Scientist: A glutamate on one of the target's helices is ringed by side chains from both VH and VL. The target is a 2Fe-2S iron-sulfur cluster-binding protein from Colwelliaceae, and the binder is an antibody Fv.

The target sequence is: MGQVTFIETCGTVHEVEIAKGSTLLDAAIQNSIPGMPGACGGDAVCATCHCTVEDEWLNKLPEMSEDEFFMLQSMDDHQPNSRLGCQIRMKDDLDGMIVIVQDN

The starting design is: VH: QVQLQQPGTELVKPGASVKLSCKASGYTFTDYYMHWVKQRPGQGLEWIGHIYPGDGSTNYNEKFKRMATLTVDKSSSTAYMQLSSLTSEDSAVYYCARLSLRLMGSFDYWGQGTSVTVSS VL: EIQMTQTTSSLSASLGDRVTISCRASQDIKAYLNWYQQKPDGTVKLLIYYADSLHSGVPSRFSGSGSGTDYSLTISNLEQEDIATYFCQQYASIPATFGGGTKLEIK

Computed backbone of the complex, before any changes:
């Protein structure tokens, strides 16, 4: 278990406990976090789980796949710190991570 | 200290094959795509293809798919490109380069390049 | 595939000058445009990624700009070490493609 802070674009903060190996999308759905509806069920890269990751955590994330990259590239708000929440699995060194949920 | 180490030169005869190596260090080899790029003397750069060392999956530029084969050895963190049926037009410097998708599809580290000379 | 054009193949300038190197894409590449420096010994380094973001360790006299199909690299206050060939490269789609290069010489 580890804690991740989800921040909505409006500023609302959610502190969520996430089981090791679960995705940020799974946790967001289980905790009813607005902005992560999970339209693709978490098995495919889709536009409904876009978030940005605070810079101090970026180096702890695995590199994205090309599928994730080209999905992000299709979005008008793609940024260097953008990730898809369905592609980030909780692990011990991510405890305390802060993400900003984009308008999905 | 990411490093990609390539041998400096290869001399080959027309019609032969050559296997070029790219030894990676300073990062998790299986986490990044490895790309290969050709540069003929005094010319620009051509993308050959890439391999994902994590699963061995490949993608080739159509211009090169009949002559280039990309492989990896995960235990030695080494990427390989085999070039077959070489002609004098294949004389070039061949680079390996690491793709960073976090840096928006840029090649953030390059090998020193291997100069391949095809001559009789 | 996306064609990248650098119409200036070589360029001479004096130490301390400001130079601008242009790159044009055959279609909108949405700033997925990177710049590389190739030294005379063949060593290649990333300078700028995503049109205008400076790669770690690159001197601030290098800058990038542009959008859509038109991009440029600017080098201010030229130094002797800036003798190199400069390439643009897109990753808006596969295959990755490069401009033809611009060779910079110091006179």
């Amino acid at each position: 278990m580890g804690q991740v802070t989800f921040i909505e674009t409006c500023g609302t903060v959610h502190e969520v406990e996430i089981a090791k190996g679960s995705t940020l999308l799974d946790a967001a759905i289980q905790n009813s976090i607005p902005g992560m509806p999970g339209a693709c069920g978490g098995d495919a890269v889709c536009a409904t789980c876009h978030c940005t990751v605070e810079d101090e955590w970026l180096n702890k994330l695995p590199e994205m796949s090309e599928d994730e990259f080209f999905m992000l590239q299709s979005m008008d708000d793609h940024q260097p710190n953008s990730r898809l929440g369905c592609q980030i699995r909780m692990k011990d060194d991510l405890d305390g991570m802060i993400v900003i949920v984009q308008d999905n | 200290q990411v490093q990609l180490q390539q041998p400096g030169t290869e001399l080959v005869k027309p019609g032969a094959s050559v296997k070029l190596s790219c030894k990676a260090s300073g990062y998790t080899f299986t986490d990044y795509y490895m790309h290969w790029v050709k540069q003929r003397p005094g010319q620009g750069l051509e993308w050959i293809g890439h391999i994902y060392p994590g699963d061995g999956s490949t993608n080739y530029n159509e211009k090169f798919k009949r002559m280039a084969t990309l492989t990896v050895d995960k235990s030695s963190s080494t990427a390989y490109m085999q070039l077959s049926s070489l002609t004098s037009e294949d004389s070039a410097v061949y680079y390996c380069a690491r793709l960073s998708l976090r840096l928006m599809g840029s090649f953030d580290y390059w090998g020193q390049g291997t100069s391949v000379t095809v001559s009789s | 595939e996306i064609q990248m054009t650098q119409t200036t193949s070589s360029l001479s300038a004096s130490l301390g000058d400001r130079v601008t190197i242009s790159c044009r894409a055959s279609q909108d590449i949405k700033a997925y445009l990177n710049w590389y420096q190739q030294k005379p010994d063949g060593t290649v380094k990333l300078l700028i990624y995503y049109a205008d973001s400076l790669h770690s360790g690159v001197p601030s006299r290098f800058s990038g700009s542009g959008s859509g199909t038109d991009y440029s690299l600017t080098i201010s206050n030229l130094e002797q070490e800036d003798i190199a060939t400069y390439f643009c490269q897109q990753y808006a789609s596969i295959p990755a493609t490069f401009g033809g290069g611009t060779k910079l010489e110091i006179k």

Colleague: That glutamate is Glu66, numbering sequentially along each chain. Binder residues carry a VH or VL label, and the rest are the target's. Every structure and binding outcome here is computed rather than measured.

Scientist: What happens with VH D31Q and VH G105S?

Colleague: VH Asp31 grazes Glu63, and VH Gly105 grazes Phe69. Computed binding goes down sharply. The mutant has no reliable pose, so contacts cannot show which mutation is responsible.

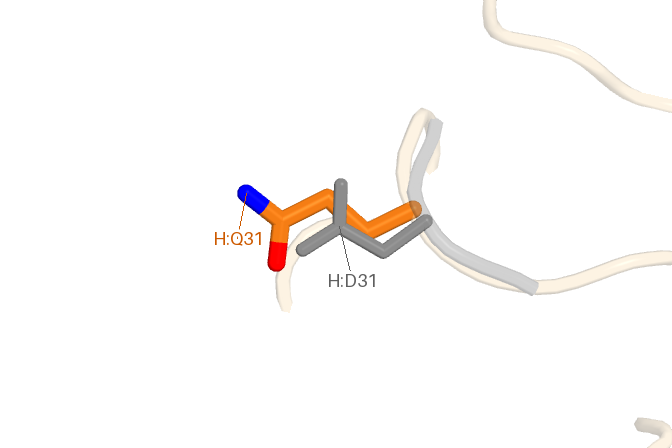
VH D31Q is overlaid on the earlier pose, old side chain gray and new orange, with no target residue (otherwise blue) near enough to draw. Throughout, dashed lines are the polar contacts of just the one model drawn; the description keeps to bonds found in a majority of the models.

Scientist: What about VH S100I with VL Y32T?

Colleague: VH Ser100 brushes Glu63, while VL Tyr32 lies against Phe69, Gln73 and His78 and hydrogen-bonds to His78. Predicted affinity is about unchanged, and neither mutation is kept. VL Thr32 hydrogen-bonds to Gln73 and VL Tyr50 meets Pro80, perhaps offsetting lost contacts, including those of VH Met104 with Gln79 and Pro80.

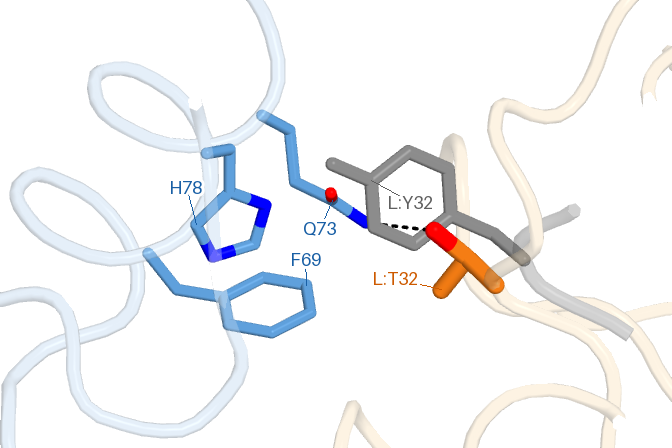
VL Y32T is shown with Phe69, Gln73 and His78.

Scientist: And VH S100D with VL Y91N?

Colleague: VH Ser100 skims Glu63. VL Tyr91 hydrogen-bonds to Glu66, rests against Phe69 and Phe70, and bonds to Gln73 through its backbone. This mutant is expected to be a much weaker binder, with no dependable pose. Losing the ring may hurt, as may placing a negative charge near Glu63.

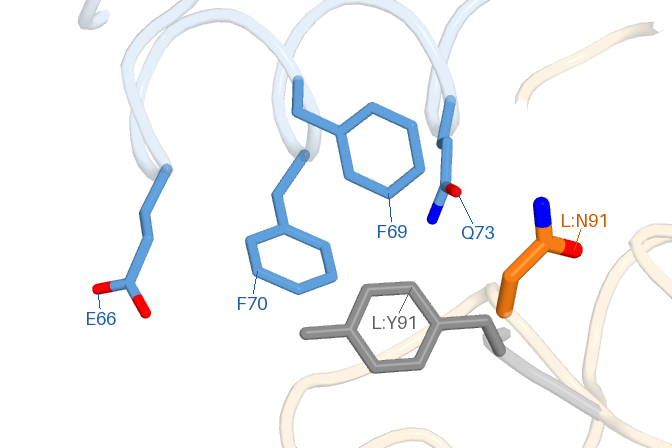
VL Y91N is shown with Glu66, Phe69, Phe70 and Gln73.

Scientist: How do VH D31R and VL A92Y fare?

Colleague: VH Asp31 lightly touches Glu63, as VL Ala92 does Phe70 and Gln73. The pair is expected to reduce affinity greatly. No convincing complex emerges, so crowding by the larger side chains is only a guess.

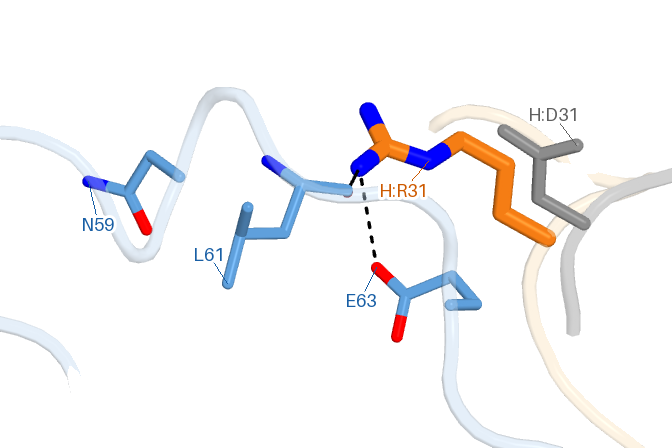
VH D31R appears with Asn59, Leu61 and Glu63.

Scientist: What do VH M104Y and VL I94W do?

Colleague: VH Met104 lies along His78, Gln79 and Pro80, and VL Ile94 sits against Phe70. Computed binding goes down. VH Tyr104 keeps His78 and Pro80 but loses Gln79, while VL Trp94 still meets Phe70. Hydrogen bonds from VH Tyr33 to the Glu66 backbone and from VH Arg102 to Asn59 disappear, suggesting that the added bulk shifts the fit.

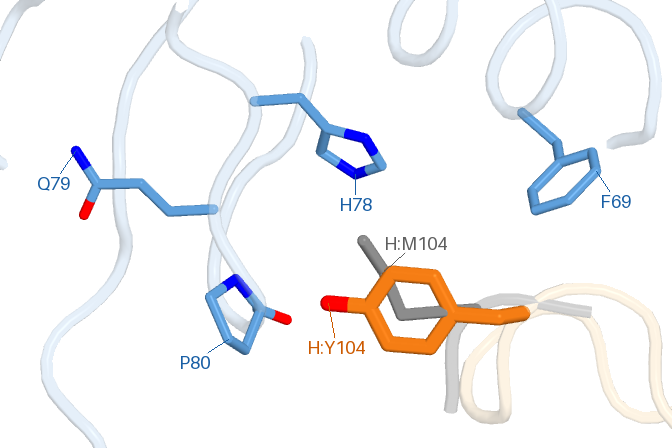
VH M104Y is shown with Phe69, His78, Gln79 and Pro80.

Scientist: And VH L101V with VH G105L?

Colleague: VH Leu101 nestles among Met64, Glu66 and Phe69, its backbone hydrogen-bonded to Glu63, and VH Gly105 just reaches Phe69. Computed binding drops steeply, leaving no trustworthy pose. Valine may be too short to fill its place, or the new leucine too large for the glycine's.

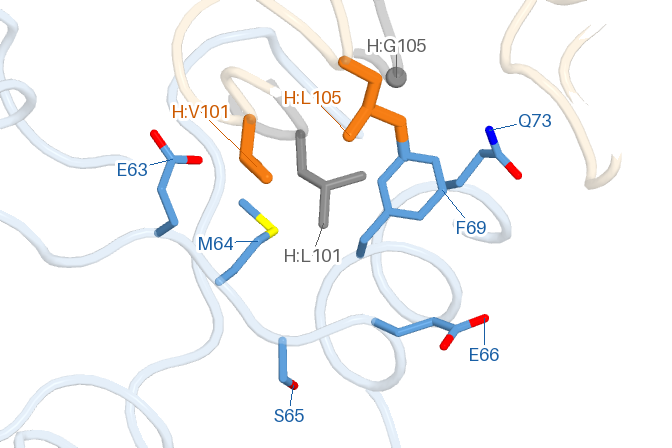
VH L101V and VH G105L appear with Glu63, Met64, Ser65, Glu66, Phe69 and Gln73.

Scientist: What about VH D31E with VL S53M?

Colleague: VH Asp31 grazes Glu63, and VL Ser53 has no lasting target contact. These mutations are expected to enhance affinity, and the mutant becomes the working design. VH Glu31 rests against Pro62, while VL Met53 brushes Pro80. Longer side chains plausibly reach the edges of the site, though neither can be credited alone.

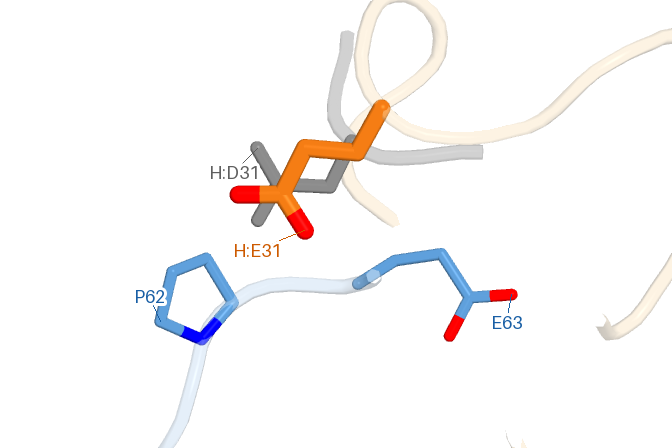
VH D31E is shown with Pro62 and Glu63.

Scientist: From there, what do VH Y33W and VH R102N do?

Colleague: VH Tyr33 leans on Glu66 and hydrogen-bonds to its backbone. In this working design, VH Arg102 bonds to the Leu61 backbone and holds Glu63 through a salt bridge and its own backbone. A far weaker binder is expected, with no settled pose. Asparagine cannot supply that salt bridge, and tryptophan may crowd Glu66.

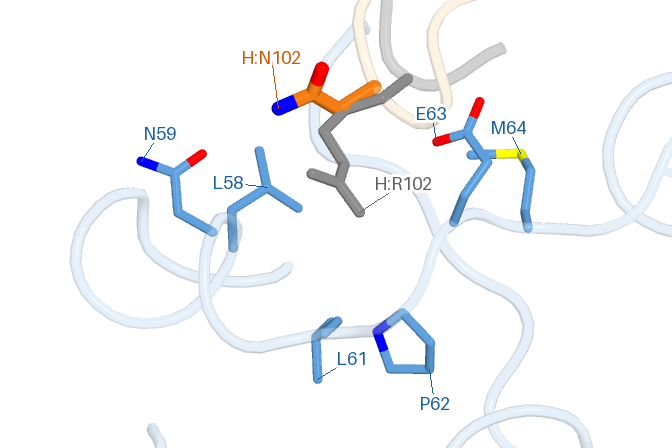
VH R102N is overlaid on the earlier pose, with Leu58, Asn59, Leu61, Pro62, Glu63 and Met64.

Scientist: And VH E31I with VH L99Y?

Colleague: VH Glu31 sits against Pro62, and VH Leu99 skims Glu63. Computed binding goes down a long way. Without a reliable pose, the contacts offer no explanation.

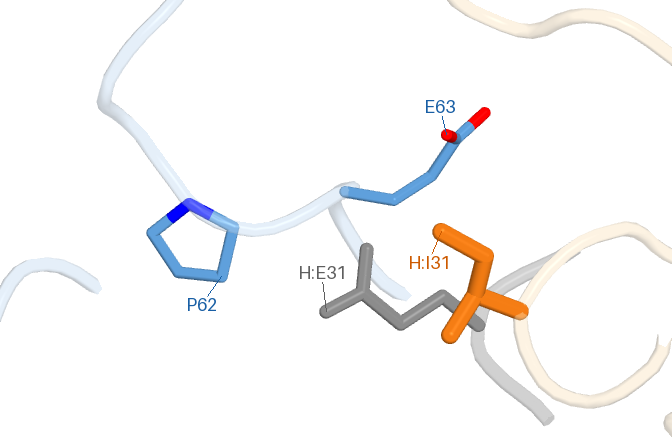
VH E31I appears with Pro62 and Glu63.

Scientist: How about VL Y32N with VL I94W?

Colleague: VL Tyr32 covers Phe69, Gln73 and His78, and VL Ile94 meets Phe70. The mutant is expected to be a weaker binder. VL Asn32 only hydrogen-bonds to Gln73, and VL Trp94 stays on Phe70. VL Lys30 gains a salt bridge to Asp76, but VH Tyr33 and VH His50 lose their hydrogen bonds with Glu66. Both mutants carrying this tryptophan lose bonding there, which casts suspicion on it.

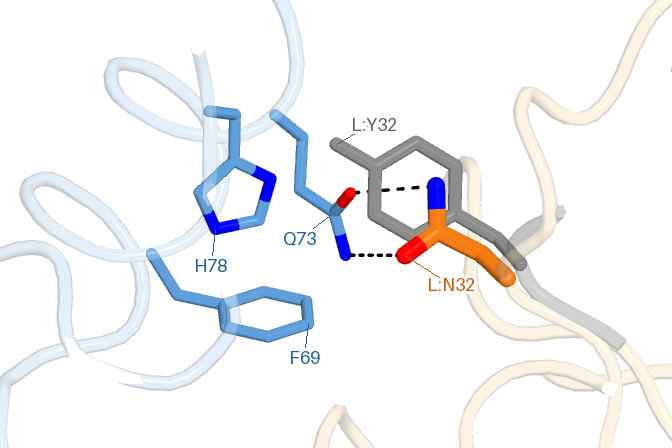
VL Y32N is shown with Phe69, Gln73 and His78.

Scientist: What follows from VH Y33K and VH L101S?

Colleague: Both original residues press against Glu66, and VH Leu101 also contacts Glu63, Met64 and Phe69. The pair is expected to reduce affinity severely, and no clear pose remains. Small, polar serine probably cannot replace leucine's hydrophobic surface, although the lysine may contribute.

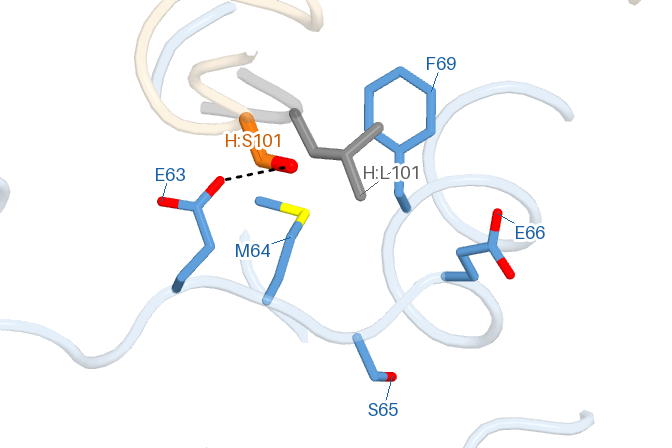
VH L101S appears with Glu63, Met64, Ser65, Glu66 and Phe69.

Scientist: And VH R102P with VL Y91V?

Colleague: VH Arg102 holds Leu61 and Glu63, while VL Tyr91 spans Glu66, Phe69, Phe70 and Gln73. Computed binding plunges, and the pose is uncertain. Proline lacks both the charge and a backbone NH, and valine lacks the ring and hydroxyl; any of these losses could matter.

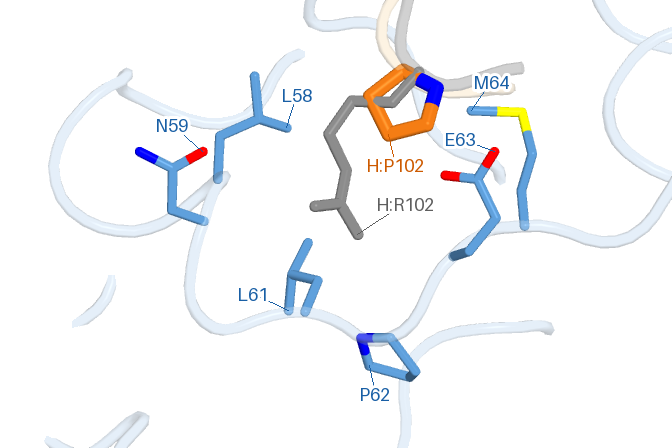
VH R102P is overlaid on the earlier pose, with Leu58, Asn59, Leu61, Pro62, Glu63 and Met64.

Scientist: What about VH Y32S with VH G105A?

Colleague: VH Tyr32 lies against Glu63, and VH Gly105 grazes Phe69. Here computed binding goes down. VH Ser32 makes no persistent contact. VH Ala105 gains contact with Phe69 as VL Tyr91 loses it, and the backbones of VH Leu101 and VH Arg102 release Glu63. Even a methyl group may displace this loop, though the missing tyrosine could also be responsible.

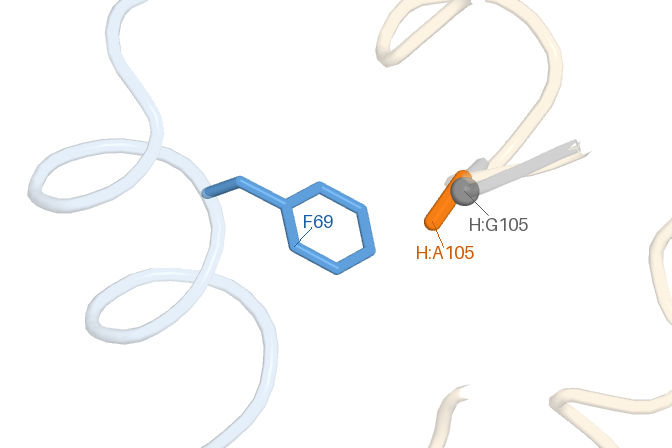
VH G105A is shown with Phe69.

Scientist: How do VH Y33I and VL I94N fare?

Colleague: VH Tyr33 touches Glu66 and bonds to its backbone, while VL Ile94 rests on Phe70. This mutant is expected to be a stronger binder and becomes the working design. VH Ile33 stays against Glu66, and VL Asn94 hydrogen-bonds to that glutamate as VH His50 lets go. VH Glu31 gains a bond to the Glu63 backbone and VL Met53 settles onto Pro80, though VH Met104 loses Gln79. A smaller neighbor and a new amide donor may together suit Glu66 better.

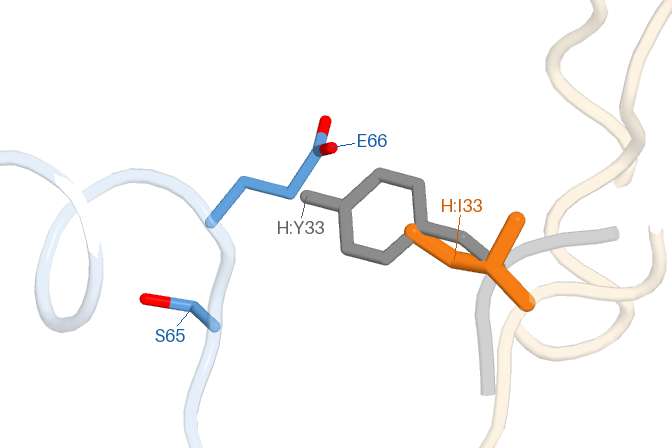
VH Y33I appears with Ser65 and Glu66.

Scientist: And VL A31N with VL D52N?

Colleague: Neither original residue touches the target consistently. Computed binding holds about level, so the working design stays. The asparagines make no steady contact either, which probably explains the indifference.

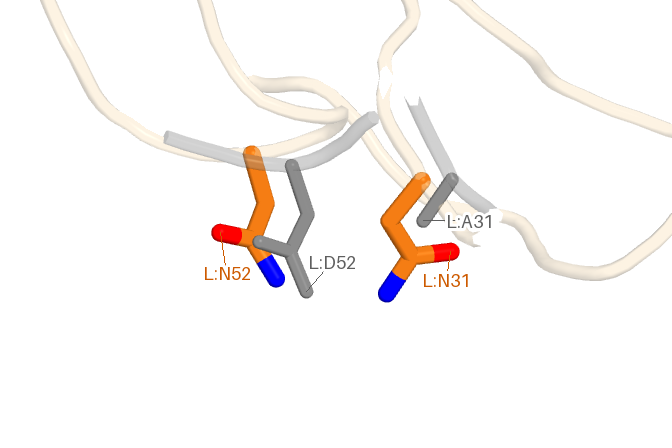
VL A31N and VL D52N are shown, with no target residue near enough to draw.

Scientist: What if VL D52N comes with VL A96P?

Colleague: VL Asp52 and VL Ala96 both lack lasting target contacts. Computed binding goes up, and both mutations join the working design. Neither new residue engages the target, so contacts do not explain the gain. The previous mutant also carries VL D52N, hinting that proline matters, perhaps by stiffening its loop, but it is never tested alone.

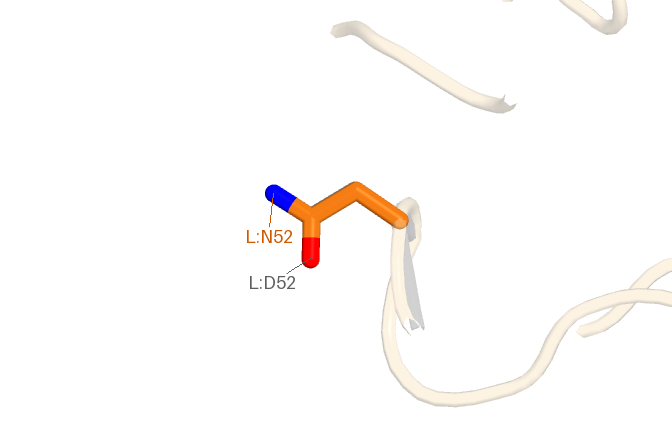
VL D52N is shown, with no target residue near enough to draw.

Scientist: What do VL Y50F and VL Y91R do?

Colleague: VL Tyr50 now rests on Pro80, and VL Tyr91 still spans Glu66, Phe69, Phe70 and Gln73. The pair is expected to reduce affinity. VL Phe50 keeps Pro80, but VL Arg91 retains only the backbone bond to Gln73. Despite some added VH contacts, VL Tyr32 loses Phe69 and VL Asn94 loses its bond to Glu66. A positive charge seems a poor substitute for a ring beside the phenylalanines.

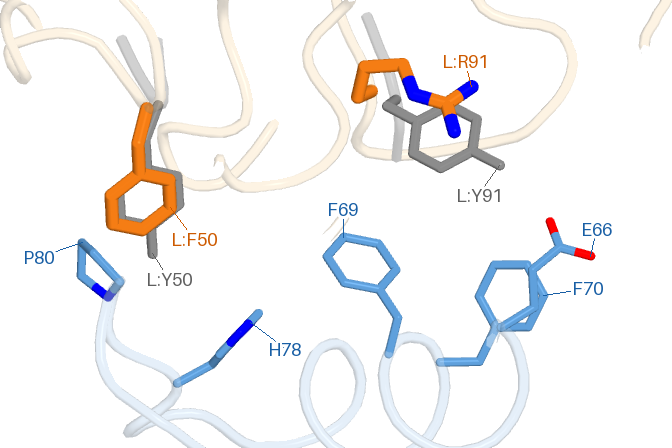
VL Y91R and VL Y50F appear with Glu66, Phe69, Phe70, His78 and Pro80.

Scientist: And VH H50Y with VH L99R?

Colleague: VH His50 now only brushes Glu66, and VH Leu99 skims Glu63. A weaker binder is expected. VH Tyr50 remains marginal, while VH Arg99 forms a salt bridge with Glu66. VH Leu101 gains contact with Glu63, but VH Ile33 loses Glu66 and VH Glu31 loses its bond to the Glu63 backbone. Accommodating arginine may cost more than its salt bridge returns.

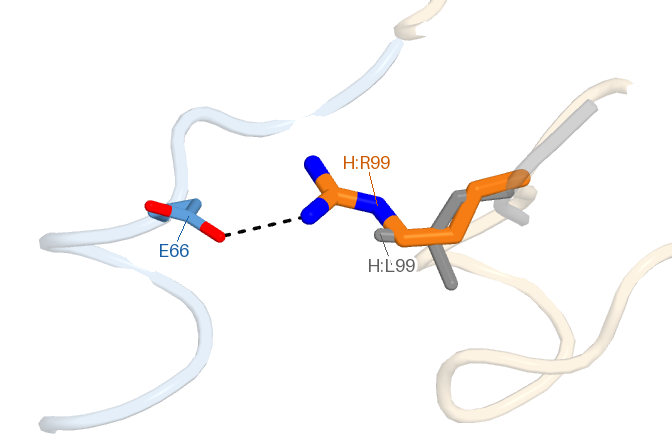
VH L99R is shown with Glu66.

Scientist: Which design comes out best overall?

Colleague: It carries VH D31E and Y33I with VL D52N, S53M, I94N and A96P. It is expected to be a much stronger binder than the start, and its interface is predicted with confidence.

Its sequence is: VH: QVQLQQPGTELVKPGASVKLSCKASGYTFTEYIMHWVKQRPGQGLEWIGHIYPGDGSTNYNEKFKRMATLTVDKSSSTAYMQLSSLTSEDSAVYYCARLSLRLMGSFDYWGQGTSVTVSS VL: EIQMTQTTSSLSASLGDRVTISCRASQDIKAYLNWYQQKPDGTVKLLIYYANMLHSGVPSRFSGSGSGTDYSLTISNLEQEDIATYFCQQYASNPPTFGGGTKLEIK

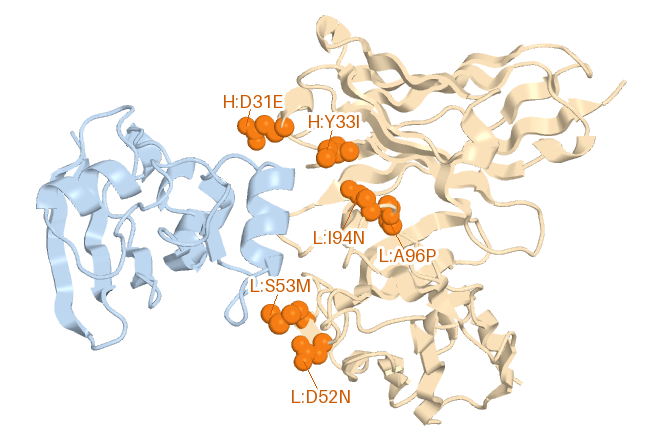
The whole final complex shows the target in pale blue, the binder in pale orange, and side chains differing from the start as orange spheres.

Scientist: So what does this target want from a binder?

Colleague: The predictions favor surrounding Glu66 with neutral hydrogen-bond donors, VL Tyr91 and VL Asn94, and aliphatic side chains, VH Ile33 and VH Leu101. Glu63 is held by the VH Tyr32 ring and the backbones of VH Leu101 and VH Arg102, whose long side chain reaches Asn59. Beside Pro62, they favor the length and acidity of VH Glu31.

Phe69 and Phe70 suit the aromatic ring of VL Tyr91, while His78 and Pro80 take largely hydrophobic cover from VH Met104, VL Tyr32 and VL Tyr50. VL Tyr32 looks more negotiable than VL Tyr91, since one mutant tolerates threonine there.

The predictions disfavor replacing VL Tyr91, VH Leu101 or VH Arg102, enlarging VH Gly105 or VH Leu99, and putting tryptophan at VL position 94, though each warning rests on paired mutations. They also favor preserving the fit around Glu63 and Glu66 over gaining a salt bridge that disturbs it.